# Fitting a minibinder to universal stress protein YxiE

We began with a 64-residue minibinder modelled against universal stress protein YxiE from Marine Group I.

Target sequence: MIKKILVGLDGSKNSIRALSNAIQLAKQTHSSIIGLFVVQAFPTDMGLMITLRGERKGKNYKHYVRIAKSMCTKKGVTFLDVIEYGEEGRKIVSFANKNKIDVIVIGSRGMGKLREVFLGSTSNYVVHSSKIPVLIIK

Starting design: DEEILKKGKEILDSGKKTFKDWKDLILVLNLDEKVPEYFKKAFPDIPIYSKKEFEKLIKEKKKQ

Modelled complex:
């Protein structure tokens, strides 16, 4: 039974489309959604170093959480936001395993109706490493 | 691996009445072999790949 859906959120239009599809799935399955934001960071001897891209995403976190909560509330879907620090793909997969996620929903760099599928490094890693179904939104 | 297909079916059955943009979706299942044809035929509007099939697809696209 599908009860927990993990959505990778980065504030892009593609990630919002991924959330929209996850909401539709959650309504039909009576599931909850966990929205995971990963601030890009790497370890050093002095602790975590947050990259410029990670810092930019982190500054926008509250704004995108508000949008995501509004989308879920409008459809009666339970939503929980989570922020983590590290490599995005690795954190998505590890979170999914630790929290018994039933399906991962993520966006990709799509070519629309063309025959090709473009994946970002995060999406490619998640598909390669996931032990559970991955729904990719083009 | 029948459990993986069962979960995949649950996702797709739930989506039949709600997904409007099936053409924008790709489902990847953690299978070492090809997705059975009977499964693909049951859901013809969405691309469904095993992990193995998806890796092969990505390698072929990179060579273009």
């Amino acid at each position: 039974m599908i009860k927990k859906i993990l959505v990778g959120l980065d504030g892009s239009k593609n990630s919002i489309r991924a959330l929209s599809n996850a909401i539709q799935l959650a309504k039909q399955t009576h599931s909850s959604i966990i929205g995971l934001f990963v601030v890009q960071a790497f370890p050093t001897d002095m602790g975590l170093m947050i990259t410029l891209r990670g810092e930019r995403k982190g500054k926008n976190y509250k704004h995108y959480v508000r949008i995501a909560k509004s989308m879920c509330t409008k459809k009666g879907v339970t939503f929980l936001d989570v922020i983590e620090y590290g490599e995005e793909g690795r954190k998505i997969v590890s979170f999914a395993n630790k929290n018994k996620i039933d399906v991962i929903v993520i966006g990709s760099r799509g070519m629309g109706k063309l025959r090709e599928v473009f994946l970002g490094s995060t999406s490619n890693y998640v598909v390669h490493s996931s032990k559970i179904p991955v729904l990719i939104i083009k | 691996d029948e459990e993986i297909l069962k979960k995949g079916k649950e996702i797709l059955d739930s989506g039949k009445k709600t997904f409007k943009d099936w053409k924008d979706l790709i489902l990847v299942l953690n299978l070492d072999e090809k997705v059975p044809e009977y499964f693909k035929k049951a859901f013809p509007d969405i691309p469904i790949y095993s992990k193995k099939e998806f890796e092969k697809l990505i390698k072929e696209k990179k060579k273009q």

The design met the target in three places. Its first strand, around binder residues 25 to 28, ran alongside the target's last strand, making backbone hydrogen bonds to V134 and I136. Its first helix lay across target I2, L25 and Q28, with a salt bridge from binder K7 to target D102. Its third helix rested against target L119, V127 and H128.

Every structure and outcome here came from computer prediction, with nothing measured in the lab. Each round compared a mutation with the current lead, the best design up to that point. Mutations always refer to the binder.

## 1. L27K

L27K scored far below the starting design. This strand leucine had only grazed target P133, V134 and L135, yet with lysine the model could not place the binder reliably. A charge probably sat badly beside that nonpolar stretch, or disturbed the binder's own packing.

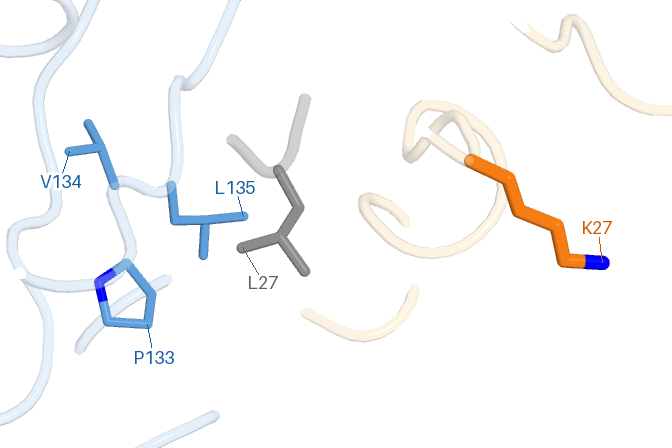
L27K laid onto the earlier pose near target P133, V134 and L135, with the old side chain gray, the new one orange and target residues blue. These views use one predicted model apiece and draw its polar contacts as dashes; the discussion ignores those that don't recur across predictions.

## 2. L25E

With L25E, the design came out far behind in the prediction. The binder's L25, at the start of its strand, had leaned on target I137, and the variant had no dependable binding mode. Glutamate likely gave up a hydrophobic contact while bringing a charge where nothing compensated for it.

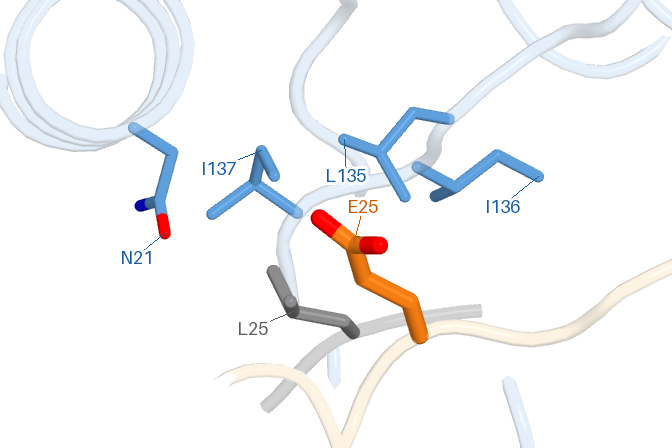
L25E superimposed on the earlier pose, with target N21, L135, I136 and I137.

## 3. S14F

S14F scored far below the current lead. The small serine in the first helix had just brushed target L25, Q28 and T29. Phenylalanine left the docking uncertain, perhaps because the gap between the helices was too narrow for a ring.

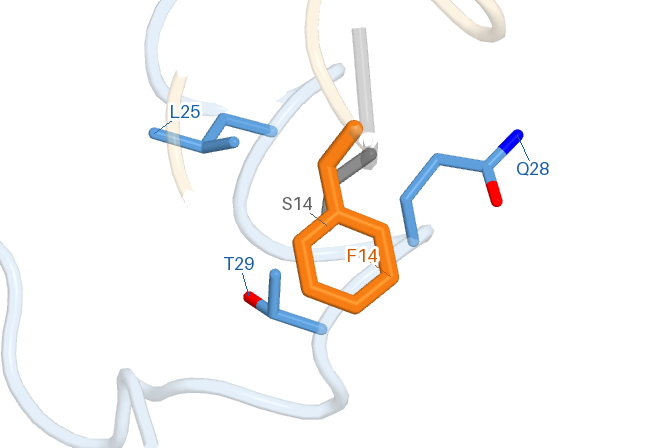
S14F beside target L25, Q28 and T29.

## 4. E10L

E10L scored about level with the current lead and was not kept. In the first helix, glutamate had rested against target M1 and I2 and hydrogen-bonded to the I2 backbone. Leucine preserved the packing but lost the bond. Either that bond mattered little, or a greasier side chain made up for it.

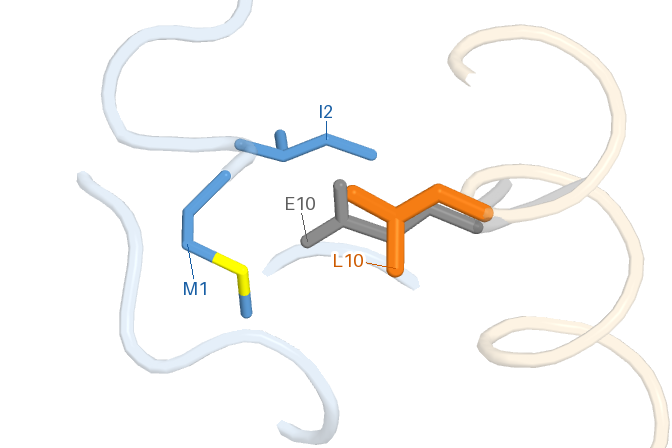
E10L next to target M1 and I2.

## 5. I26L

I26L came out far ahead in the prediction and became the current lead. The strand isoleucine had touched target V117 and K138, with a backbone hydrogen bond to I136. Leucine retained all of this and also packed against I136, while binder F54 lost its contact with that residue.

The two side chains have the same atoms, but leucine branches one carbon farther from the backbone. That shape plausibly let it settle more fully onto the target's strand.

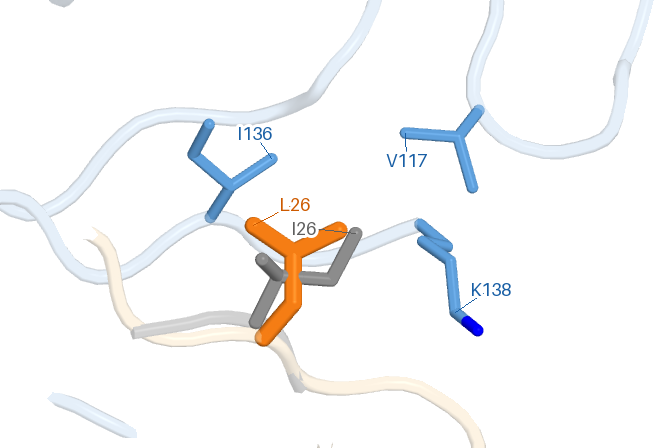
I26L among target V117, I136 and K138.

## 6. E55Q

The prediction for E55Q was essentially unchanged, so glutamate stayed. Both side chains reached from the third helix to touch and hydrogen-bond with target H128. An amide can make that bond as well as a carboxylate, which suggested the negative charge was dispensable.

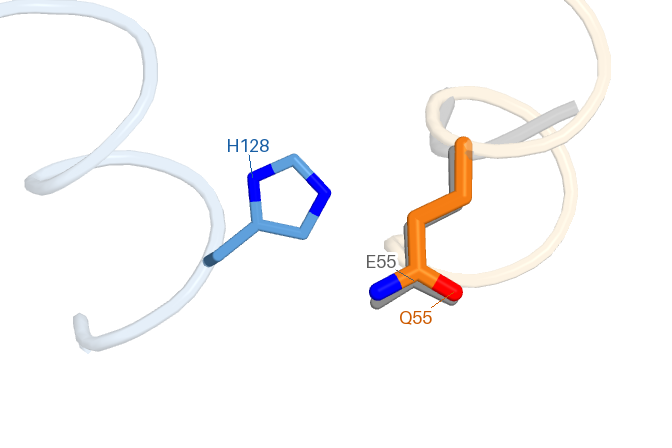
E55Q facing target H128.

## 7. K51H

K51H scored below the current lead. Lysine, in the third helix, had lain against target H128 and hydrogen-bonded to its backbone. Histidine bonded instead to the backbones of target V127 and S130, and elsewhere binder K17 picked up target Q28. The new bonds apparently did not replace what the long, flexible lysine had offered at H128.

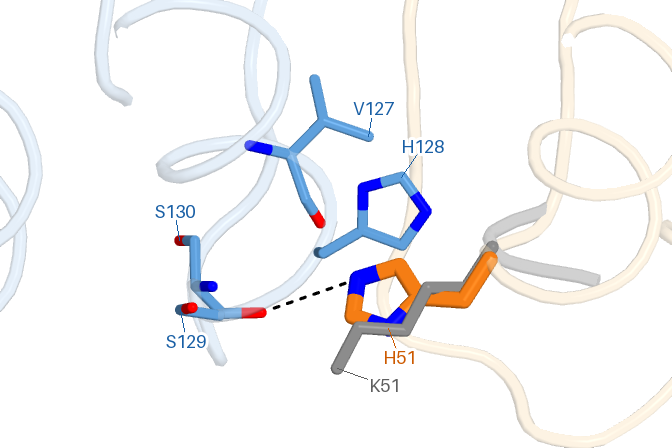
K51H with target V127, H128, S129 and S130.

## 8. K61Y

K61Y fell far behind in the prediction. This third-helix lysine had made only glancing contact with target E116 and V117, but with tyrosine no convincing complex emerged. Added bulk or the loss of a positive charge near E116 might have contributed, though such faint contacts did not explain so large a drop.

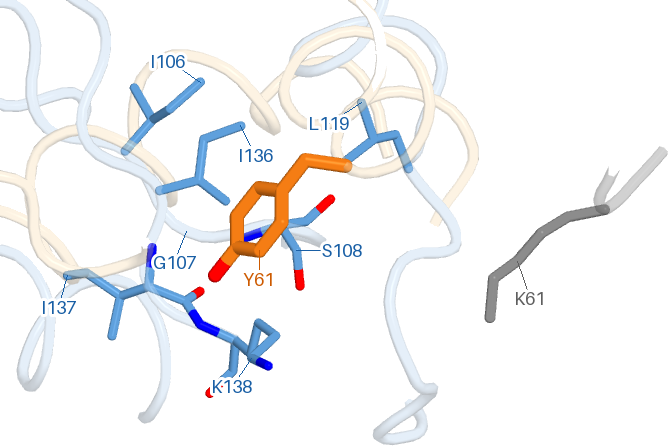
K61Y placed on the earlier pose, with target I106, G107, S108, L119, I136, I137 and K138.

## 9. L26V

L26V scored far below the current lead. Valine maintained the strand's backbone bond to target I136 but lost the side-chain packing against V117, I136 and K138. Leucine, isoleucine and valine thus ranked in the same order as the extent of their packing. Backbone pairing alone seemed insufficient; the side chain needed reach.

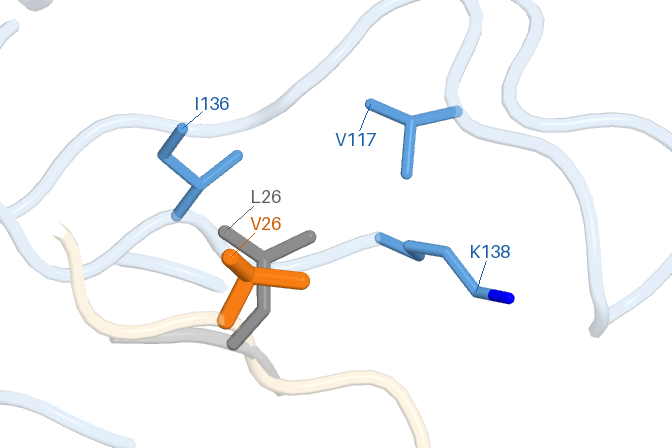
L26V near target V117, I136 and K138.

## 10. I11Y

The I11Y variant came out far behind in the prediction. From the first helix, isoleucine had nestled among target I2, L25, V103 and P133, an entirely nonpolar pocket. With tyrosine, the model found no trustworthy arrangement. The ring was probably too large, and its hydroxyl had no obvious partner there.

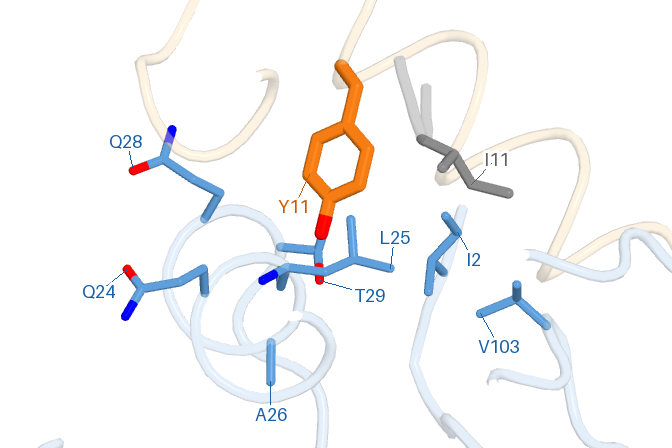
I11Y overlaid on the earlier pose, amid target I2, Q24, L25, A26, Q28, T29 and V103.

## 11. N30P

N30P scored above the current lead and took its place, carrying I26L along. In the loop after the binder's strand, asparagine had touched only target K131. Proline spread across K131, I132 and P133. Its nonpolar ring likely suited this target loop, and its restricted backbone may have steadied the strand's exit.

Binder K17 also gained contact with target Q28. That had happened with K51H too, so it was no sure sign of improvement.

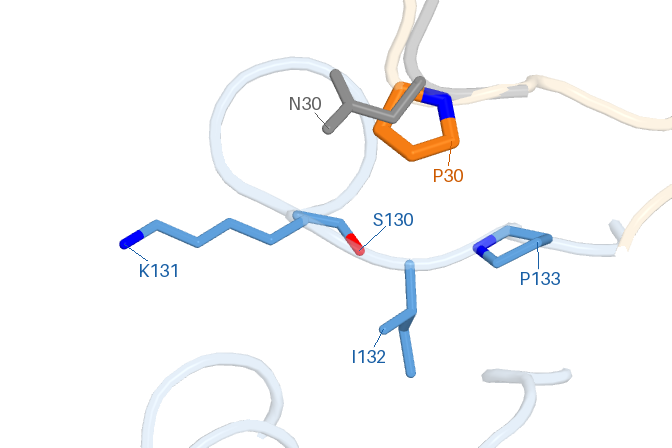
N30P alongside target S130, K131, I132 and P133.

## 12. F19I

F19I scored far below the current lead. Just past the first helix, phenylalanine had spanned target N21 and Q24 on a helix and L135 on a strand. Isoleucine left the binder without a well-defined position. Hydrophobicity alone was apparently inadequate, and the broad, flat ring may have been needed to bridge the two.

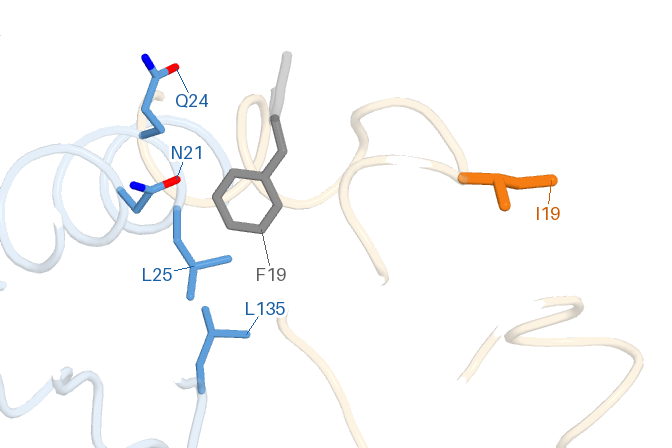
F19I mapped onto the earlier pose, with target N21, Q24, L25 and L135.

## 13. L29Y

L29Y put the design far behind in the prediction. The leucine immediately after the binder's strand had rested on target P133, and the variant's placement was unreliable. Aromatic rings often stack well on proline, but this one may have lacked room. The single original contact could not settle the cause.

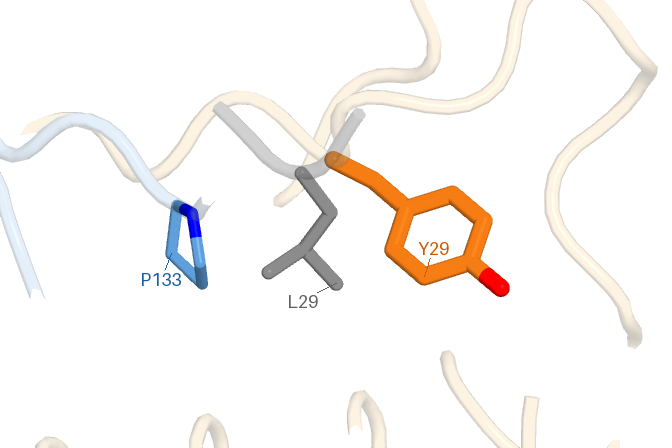
L29Y beside target P133.

## 14. L27K

L27K, now made on the design carrying I26L+N30P, scored far below the current lead. Here the strand leucine had packed against target L135, and lysine again gave no credible complex. Improvements on either side had not made this position tolerant of a charge.

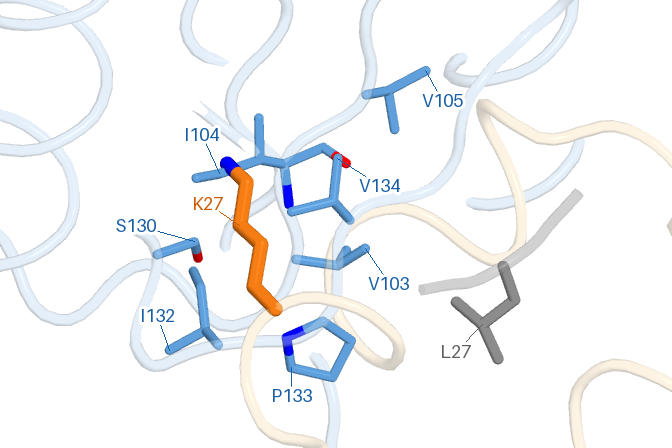
L27K set onto the earlier pose, with target V103, I104, V105, S130, I132, P133 and V134.

## 15. K23T

With K23T, the design scored far below the current lead. This lysine, in the loop before the strand, had engaged target K138 only through a backbone hydrogen bond. Threonine could in principle do the same, yet the docking became doubtful. The contacts did not explain this, although a side chain branching close to the backbone might have reshaped the loop.

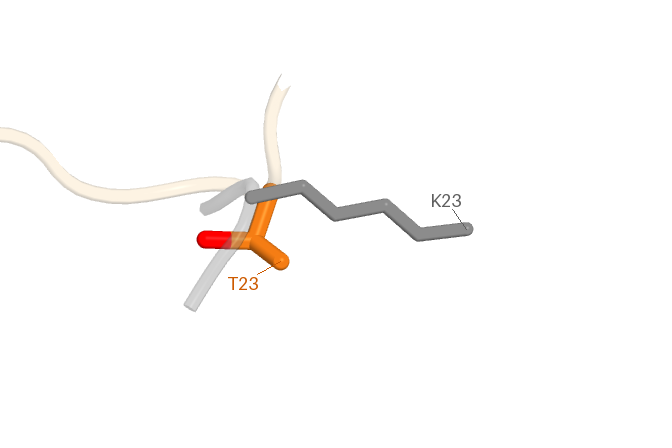
K23T, with no target residue close enough to be drawn.

## 16. V28S

V28S came out far behind in the prediction. Valine had packed against target V127 while its backbone paired with V134, and with serine the model lost confidence in the complex. Valine favors strands and helps shield their hydrogen bonds from water. Small, polar serine probably weakened both the packing and the pairing.

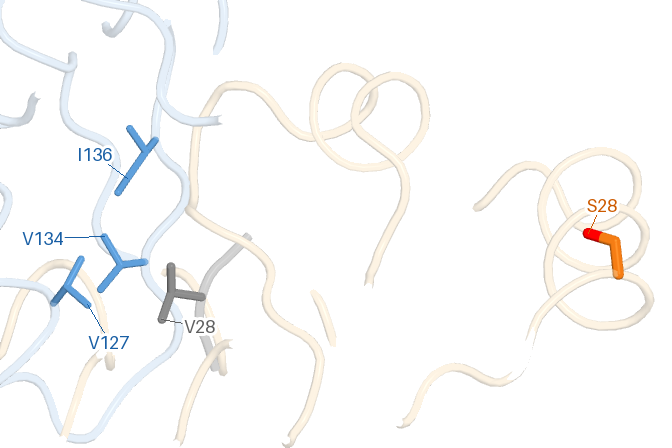
V28S laid over the earlier pose, with target V127, V134 and I136.

## 17. F54V

F54V scored roughly even with the current lead, which kept its phenylalanine. In that design, the third-helix ring touched target V127 and I136. Valine reached only V127, and binder F19 also lost contact with target Q24. The ring seemed to add little, possibly because binder L26 already covered I136.

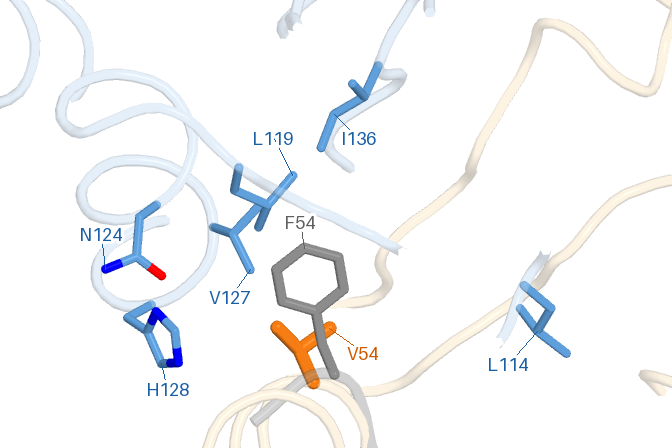
F54V with target L114, L119, N124, V127, H128 and I136.

## 18. L57Y

L57Y came out ahead in the prediction, joining I26L+N30P in the current lead. Neither leucine nor tyrosine at this third-helix position touched the target consistently, so direct contacts did not account for the gain. An effect on the binder's own packing was possible, but remained a guess.

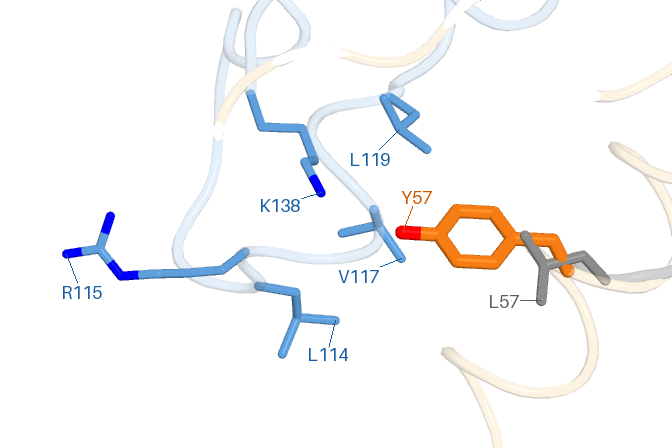
L57Y shown with target L114, R115, V117, L119 and K138.

## 19. L27N

L27N scored far below the current lead. The strand leucine had again been lying against target L135, and asparagine yielded no reliable binding geometry. Because a neutral polar residue fared as poorly as lysine, charge could not be the whole explanation. Losing the hydrophobic side chain was the likelier common cause.

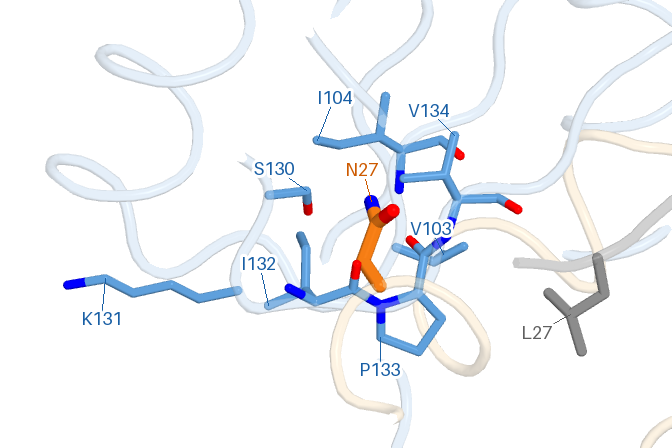
L27N superimposed on the earlier pose, with target V103, I104, S130, K131, I132, P133 and V134.

## The resulting design

The best design carried I26L+N30P+L57Y. It scored far above the starting design, and its interface was predicted with confidence.

Final sequence: DEEILKKGKEILDSGKKTFKDWKDLLLVLPLDEKVPEYFKKAFPDIPIYSKKEFEKYIKEKKKQ

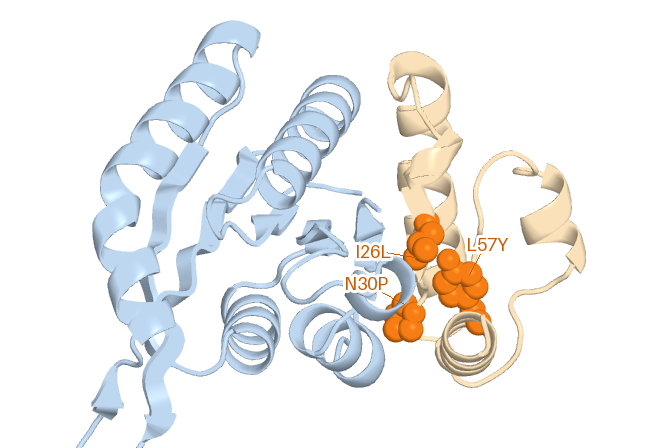
The final complex, with the target pale blue, the binder pale orange and the side chains that differ from the start as orange spheres.

## What this target asks of a binder

The predictions favored a binder strand that paired with target V134 and I136 and carried hydrophobic side chains throughout. Binder L25 met target I137, binder L27 met target L135, and binder V28 met target V127. Charged or polar replacements at these positions were heavily penalized. At binder position 26, shape mattered too: leucine, covering target I136 and K138, beat isoleucine, while valine fell short.

Around the strand, the model preferred binder I11 in the nonpolar pocket, the ring of binder F19 across target N21, Q24 and L135, and binder P30 along target K131 to P133. It also favored binder K51 against target H128, along with lysine at binder position 23 and tyrosine at 57, for reasons the contacts left open. Binder positions 10, 54 and 55 each accepted the one substitution tried.

The changes to avoid, by these predictions, were polar residues at the strand's packing positions, smaller side chains at binder positions 19 and 26, and the bulky rings tried at 11, 14, 29 and 61. Even a residue that hardly touched the target could be costly to replace.